The target was an RCK N-terminal domain-containing protein from a Bacillota bacterium, possibly just one domain of it: MAIRNKILIIGAGRLGSIIADRASSRGENVIVLDEKDSSFRKLDEAFTGFKVTGDATDITLLKQDCYIDSVEEVVIVTGNDNTNLFLAHLCAIIFKIPKVYVRFDDPDKDILINGVPNVKAVYPSDLSANKFFQIEAEGNK

The starting design was a 67-residue minibinder: MKKEQLRIFKKVQEKRIKDEIKKHGIGEDDEKFISAILSILDELKNPKDVEEFTDAVIKFIRRKKRQ

Predicted complex (target, then binder):
């Protein structure tokens, strides 16, 4: 019997909803948090996790509605790099979440997480650019 | 903004954070978190980043007092 991972996803934009759907389809115990209830419309009908509407800087909401004290993995994917930077440090240092993944649109933000080794950043623009050049190279054959 | 103006702006934002910590007691018992927050603030290179990061910090501190 596989142990279900409790994962909190902060941000239900396009990236966050895709991650939430895939984590749910893998059988993860998913909680997704966004400021706007309407953002959850992006989730697949097959999504089986919990949806929480509110502000990610609200410690009461994080503890009571997101159960952050028992979260094993957090994915921070709001549309604001500076909010994400703050949340990454909050999750790593105060809540001591073992695995913290954070989105930065600006890769220059990478040096700002050097002090928190359990935080790993993802750079969607860089990844997309790499894929473009892979496709371009294949088409030149 | 000139580098001196940015430095002054950072000092104003740092004071805002420290004043909120005193008022609301974010936690004398997590010096690592406070030190990390202030270190990040010092490393930010433009006023938009400084302001947005500070706003997230202040929101968190203020909401903690509701407990």
């Amino acid at each position: 019997m596989a142990i279900r991972n409790k994962i909190l996803i902060i941000g239900a934009g396009r990236l966050g909803s895709i991650i939430a759907d895939r984590a749910s389809s893998r059988g993860e115990n998913v909680i997704v948090l966004d400021e706007k209830d309407s953002s959850f419309r992006k989730l697949d009908e097959a999504f089986t996790g919990f949806k929480v509407t509110g502000d990610a800087t609200d410690i009461t909401l994080l503890k009571q509605d997101c159960y952050i004290d028992s979260v094993e993995e957090v994915v921070i994917v709001t549309g604001n790099d500076n909010t994400n930077l703050f949340l990454a440090h909050l999750c790593a240092i105060i809540f001591k979440i073992p695995k913290v993944y954070v989105r930065f649109d600006d890769p220059d933000k990478d040096i700002l997480i050097n002090g928190v080794p359990n935080v790993k950043a993802v750079y969607p623009s860089d990844l997309s650019a790499n894929k473009f050049f892979q496709i371009e190279a294949e088409g030149n054959k | 903004m000139k580098k001196e103006q940015l430095r002054i702006f950072k000092k104003v934002q740092e004071k805002r954070i420290k004043d909120e910590i005193k008022k609301h007691g974010i936690g004398e018992d997590d010096e690592k978190f406070i030190s990390a927050i202030l270190s990040i603030l010092d490393e930010l290179k433009n006023p938009k980043d400084v302001e947005e990061f500070t706003d997230a910090v202040i929101k968190f501190i203020r909401r903690k007092k509701r407990q």

The site was mostly helical, with a hydrophobic patch (Ile59, Leu85, Phe86, Leu90, Ile93, Ile94, Leu112) alongside polar Asp55, Asp58, Asn82 and His89. The binder met it with helices 2 and 3. All structures and effects of swaps were inferred from computational predictions, not measured. Each variant was built on the template, the best design so far.

A56I enlarged binder Ala56, which lay against target Phe86 from helix 3. Owing to this swap, the predicted complex strengthened, and the variant became the template. Ile56 kept Phe86 and also reached target Asn82 and Thr83, probably filling space that alanine had left empty.

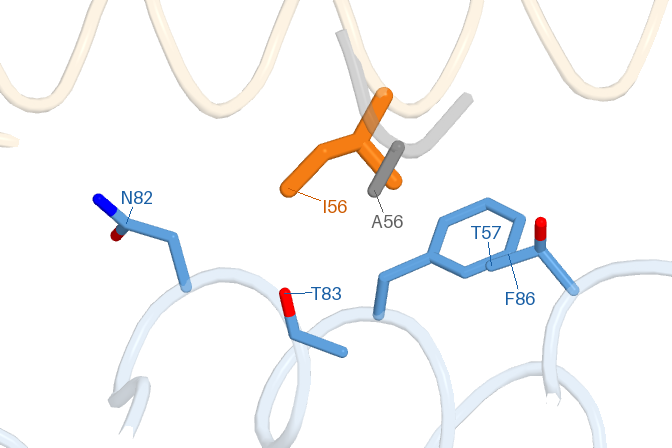
A56I, with the old side chain gray, the new one orange and target Thr57, Asn82, Thr83 and Phe86 blue. The close-ups each come from a single predicted structure, whose polar contacts are dashed; the discussion ignores those that don't recur across predictions.

I37Y replaced binder Ile37 in helix 2, another neighbor of target Phe86. Versus the template, it was predicted to bind far worse. Tyr37 added target His89 and a hydrogen bond to the Leu90 backbone, but binder Phe33 lost Phe86 and His89, suggesting that the new ring crowded it aside in this setting.

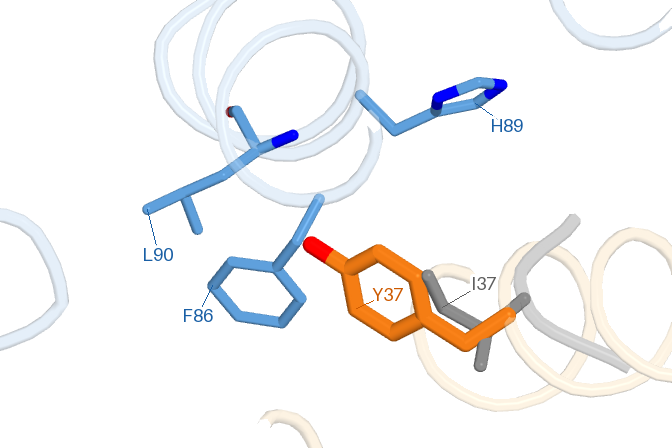
I37Y beside target Phe86, His89 and Leu90.

D30Y, A36S and I37Y came together in helix 2, where Asp30 had grazed target Ile94, Ala36 had grazed His89 and Ile93, and Ile37 had touched Phe86. Relative to the template, they made a better predicted binder, and all three were carried forward. Tyr30 rested on target Ile59 and Ile94, Ser36 had no lasting contact, and Tyr37 met Leu85, Phe86 and His89 while hydrogen-bonding to the Phe86 backbone. Binder Phe33 kept its partners this time. One or both companion swaps may have helped accommodate Tyr37, but neither was tested alone.

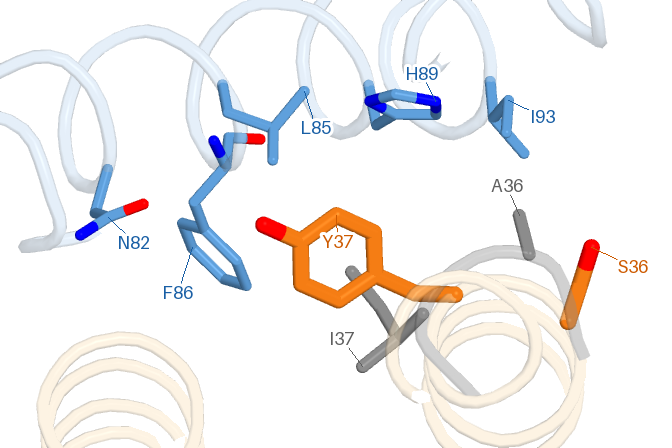
I37Y and A36S near target Leu85, Phe86, His89 and Ile93.

E43M, E52Y and K59H changed three charged binder residues: Glu43 touched target Leu112, Glu52 hydrogen-bonded to Asn82, and Lys59 formed a salt bridge with Asp55. The set appeared highly detrimental to predicted binding. Met43 added target Ile111, but Tyr52 lost the hydrogen bond and His59 traded the salt bridge for a hydrogen bond. The polar losses may have outweighed the extra packing.

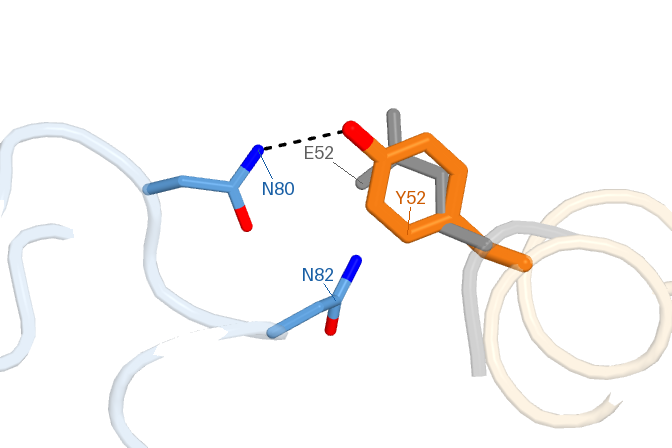
E52Y beside target Asn80 and Asn82.

I8A, I40T and T54A altered one residue in each binder helix. Only Ile40 had steady target contacts, with Leu85, His89 and Leu112. Engineered into the template, the swaps roughly preserved predicted binding and were not kept. Thr40 held only Leu112, which binder Leu44 now also engaged, while both alanines stayed off the interface.

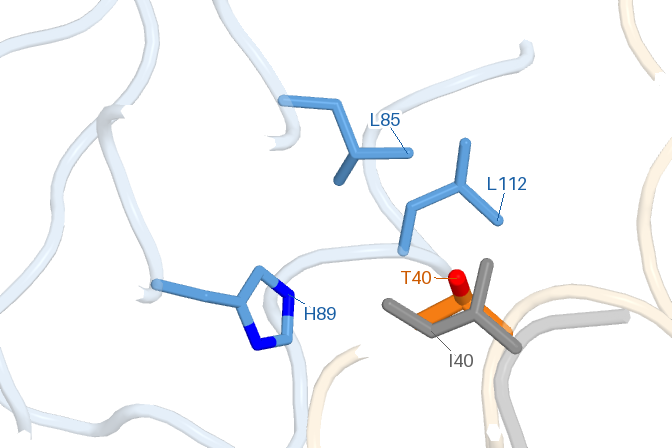
I40T, from the triple swap, near target Leu85, His89 and Leu112.

I40T was then made alone, replacing the same isoleucine between target Leu85, His89 and Leu112. Owing to it, the modelled complex weakened. Thr40 again kept only Leu112, as might be expected of a smaller, more polar side chain. The contacts did not explain why the two alanine swaps had offset this.

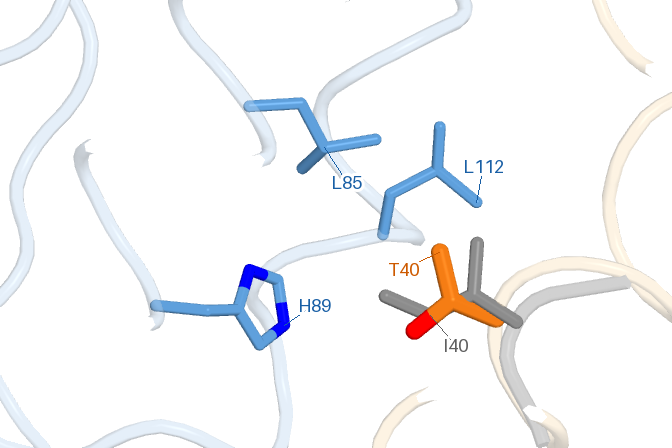
I40T alone near target Leu85, His89 and Leu112.

V12E, Y30D and I40V changed binder Val12, off the interface in helix 1, Tyr30, on target Ile59 and Ile94, and Ile40 again. Versus the template, the variant was expected to bind far worse. It could not be placed reliably on the target, so its contacts were unknown. Less hydrophobic surface at binder positions 30 and 40 was a plausible cause, though Glu12 could have contributed.

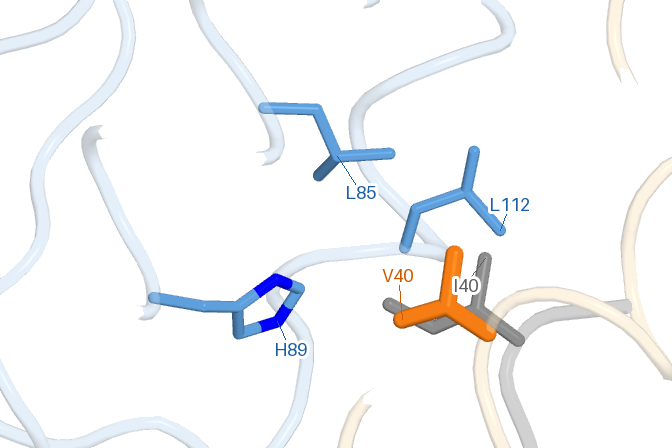
I40V with target Leu85, His89 and Leu112.

L44M replaced a binder loop leucine that only brushed target Leu112. Relative to the template, it made a poorer predicted binder. Met44 settled against Leu112, but binder Ile40 lost that residue, and both Tyr37 and Ile40 lost target Leu85. The new contact seemed to come at the expense of helix 2 packing.

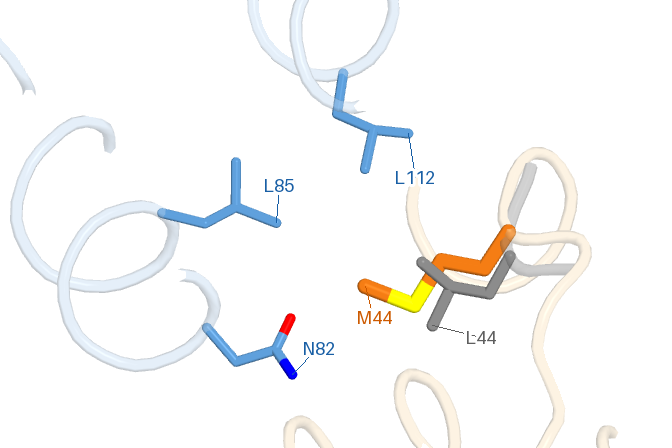
L44M near target Asn82, Leu85 and Leu112.

E43Q, F60S and R63L replaced binder Glu43, on target Leu112; Phe60, set among Thr57, Ile59, Phe86 and Leu90; and Arg63, salt-bridged to Asp55 and Asp58. Together they appeared very damaging to modelled binding. Gln43 kept its contact, Ser60 hydrogen-bonded to the Thr57 backbone but lost Ile59 and Leu90, and Leu63 touched the aspartates without pairing charges. Removing the large ring was a likely cause, although this variant did not isolate it.

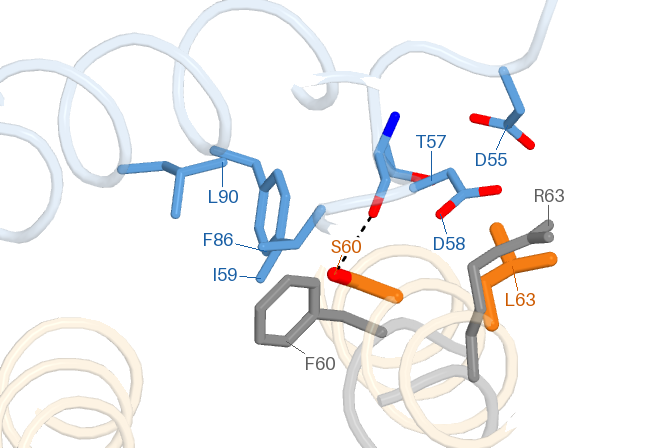
F60S and R63L facing target Asp55, Thr57, Asp58, Ile59, Phe86 and Leu90.

K2T changed a lysine near the binder's N-terminus that had no lasting target contact. Engineered into the template, it left predicted binding about the same and was not adopted. Thr2 also stayed clear of the target, which probably explained the indifference.

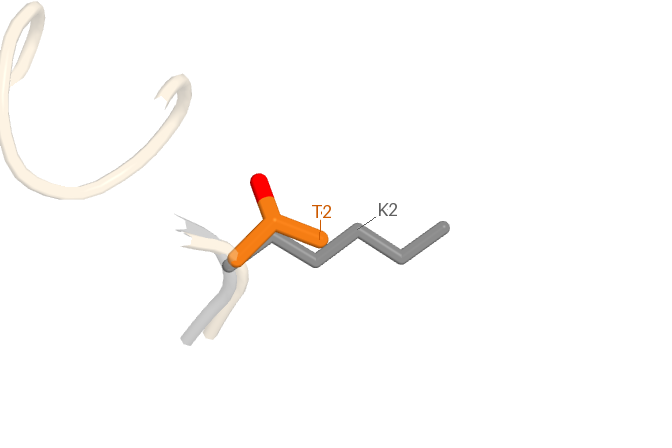
K2T, with no target residue close enough to draw.

I40W, L44M and K64D replaced binder Ile40, on target Leu85, His89 and Leu112, along with Leu44 and Lys64, which skimmed Leu112 and Ile59 respectively. Owing to these swaps, the computed complex weakened greatly. Trp40 kept His89 but otherwise shifted to target Ile93 and Val116, Met44 met Leu112, and Asp64 remained marginal. Tryptophan may have been too bulky for the isoleucine's place, though L44M had already been unfavorable alone.

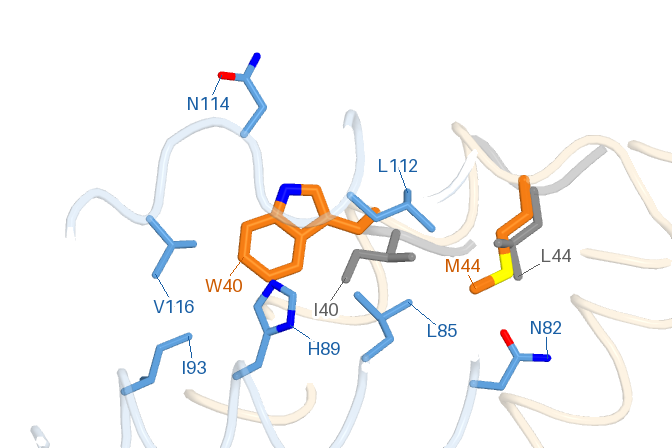
I40W and L44M near target Leu85, His89, Ile93, Leu112 and Val116.

F33M, D49Q and F60R involved both interface helices. Binder Phe33 had touched target Phe86, His89, Leu90, Ile93 and Ile94, Asp49 had paired with Asn82 and Lys109, and Phe60 had spanned Thr57, Ile59, Phe86 and Leu90. Versus the template, predicted binding was far worse. No dependable arrangement of the complex emerged. Removing two aromatic rings and bringing a charge to the hydrophobic patch probably contributed, as might the loss of Asp49's charge.

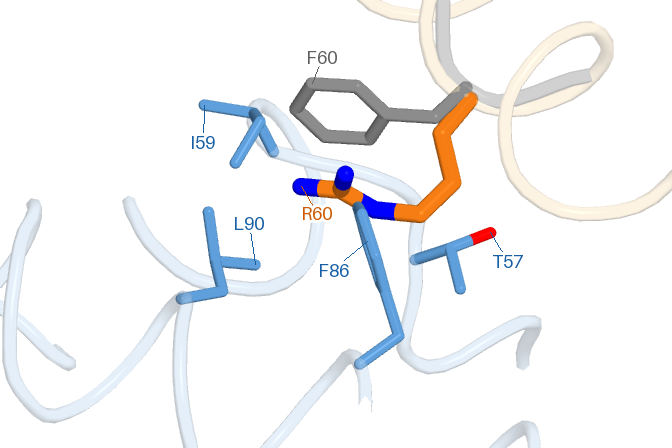
F60R, laid onto the earlier design's pose, with target Thr57, Ile59, Phe86 and Leu90.

Y30W, L44W and E52Q altered binder Tyr30, on target Ile59 and Ile94, Leu44, at the edge of Leu112, and Glu52, hydrogen-bonded to Asn82. Relative to the template, they made a much poorer predicted binder. Trp30 added target Leu90, Trp44 covered Leu85 and Leu112, and Gln52 kept its hydrogen bond. However, binder Tyr37 and Ile40 lost Leu85, and Tyr37 lost its backbone hydrogen bond, so the added bulk may have disturbed the existing fit.

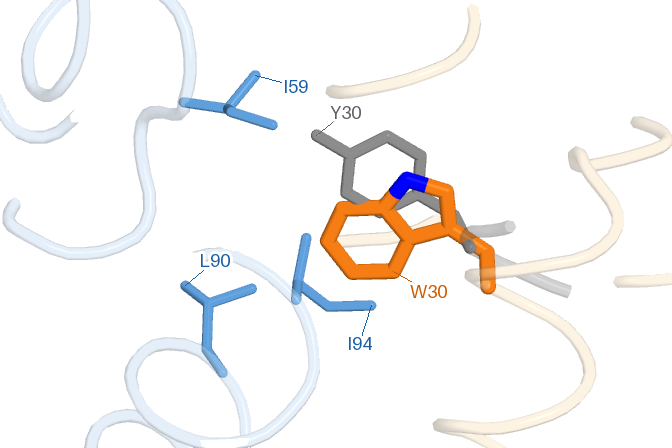
Y30W beside target Ile59, Leu90 and Ile94.

Y37S removed the binder ring that lay against target Leu85, Phe86 and His89. It appeared largely inconsequential for predicted binding, and the template stood. Ser37 made no steady contact, but binder Lys32, Ser36 and Phe53 picked up target Ile93, His89 and Leu85 respectively. Neighbors apparently could compensate, so tyrosine was not essential here.

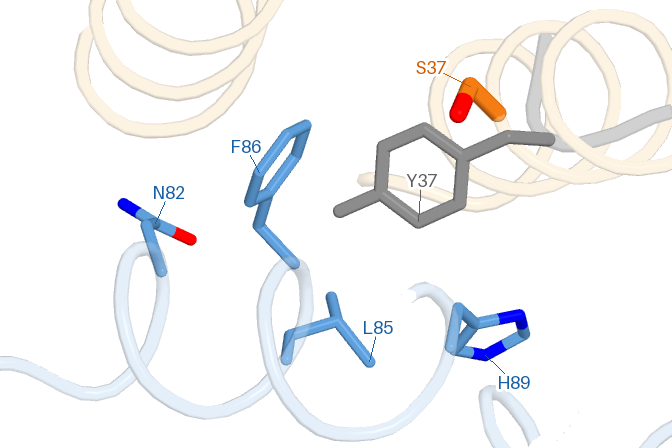
Y37S near target Asn82, Leu85, Phe86 and His89.

F60L put a smaller hydrophobic residue in place of binder Phe60, among target Thr57, Ile59, Phe86 and Leu90. Engineered into the template, it greatly loosened predicted binding. Leu60 kept only Ile59 and Phe86, and binder Tyr30 and Tyr37 also lost contacts. This single swap suggested that the position needed the ring's size and shape as well as its hydrophobicity.

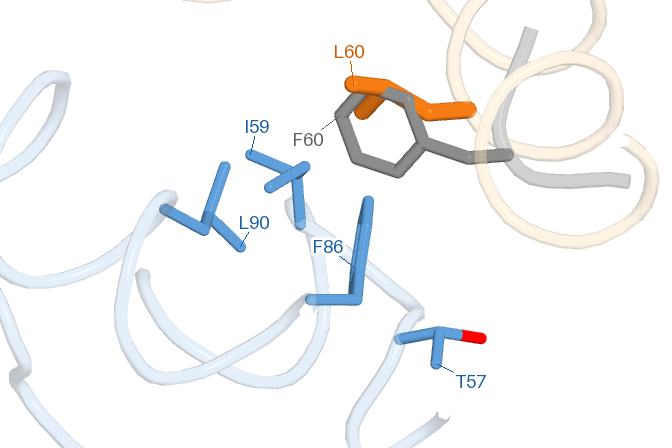
F60L among target Thr57, Ile59, Phe86 and Leu90.

R63F replaced the binder's helix 3 arginine that paired with target Asp55 and Asp58. With this swap, the modelled complex held about as before, and the template was unchanged. Phe63 lay against both aspartates and target Thr57, and binder Lys59 gained packing, perhaps offsetting the lost salt bridges and the hydrogen bonds lost by binder Gln67.

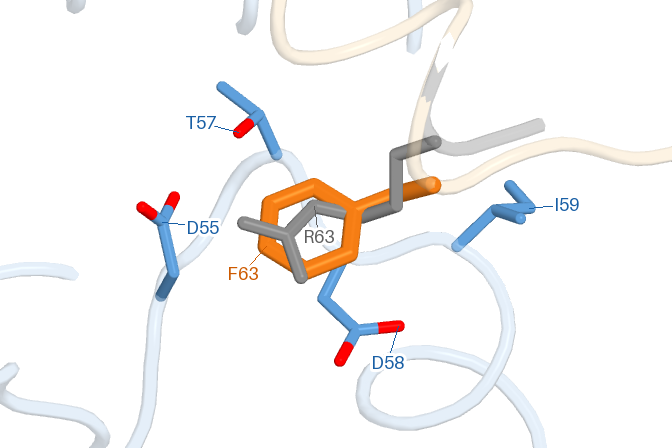
R63F near target Asp55, Thr57, Asp58 and Ile59.

The best design overall carried D30Y, A36S, I37Y and A56I, and was predicted to bind far better than the start: MKKEQLRIFKKVQEKRIKDEIKKHGIGEDYEKFISSYLSILDELKNPKDVEEFTDIVIKFIRRKKRQ

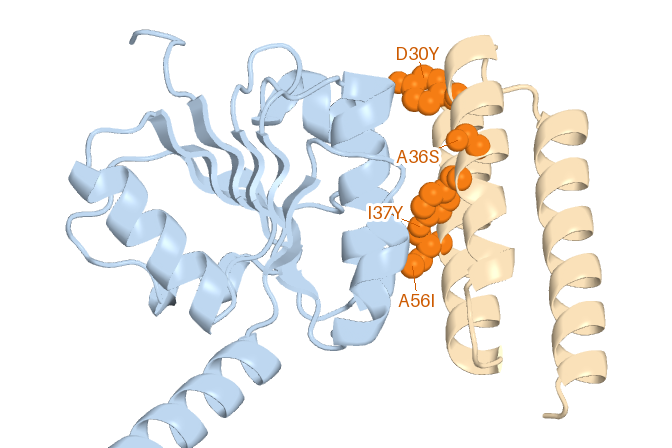
The final complex, with the target pale blue, the binder pale orange and the changed side chains as orange spheres.

Overall, the predictions favored a binder that closely covered the hydrophobic patch around target Phe86. The clearest preferences were for phenylalanine at binder position 60 and isoleucine at 56, and less firmly for isoleucine at 40. Binder Phe33 contacted the patch broadly but was never changed alone. Tyr30, Ser36 and Tyr37 were favored as a group, although position 37 also accepted serine and its tyrosine was harmful without the other two.

At the rim, the favored design paired binder Asp49, Glu52 and Lys59 with target Lys109, Asn82 and Asp55, though their separate contributions were untested. Binder position 63 took either arginine or phenylalanine. The predictions disfavored shrinking Phe60, methionine at 44, and combinations placing tryptophan at 40 or 44, where new contacts came at the cost of established ones.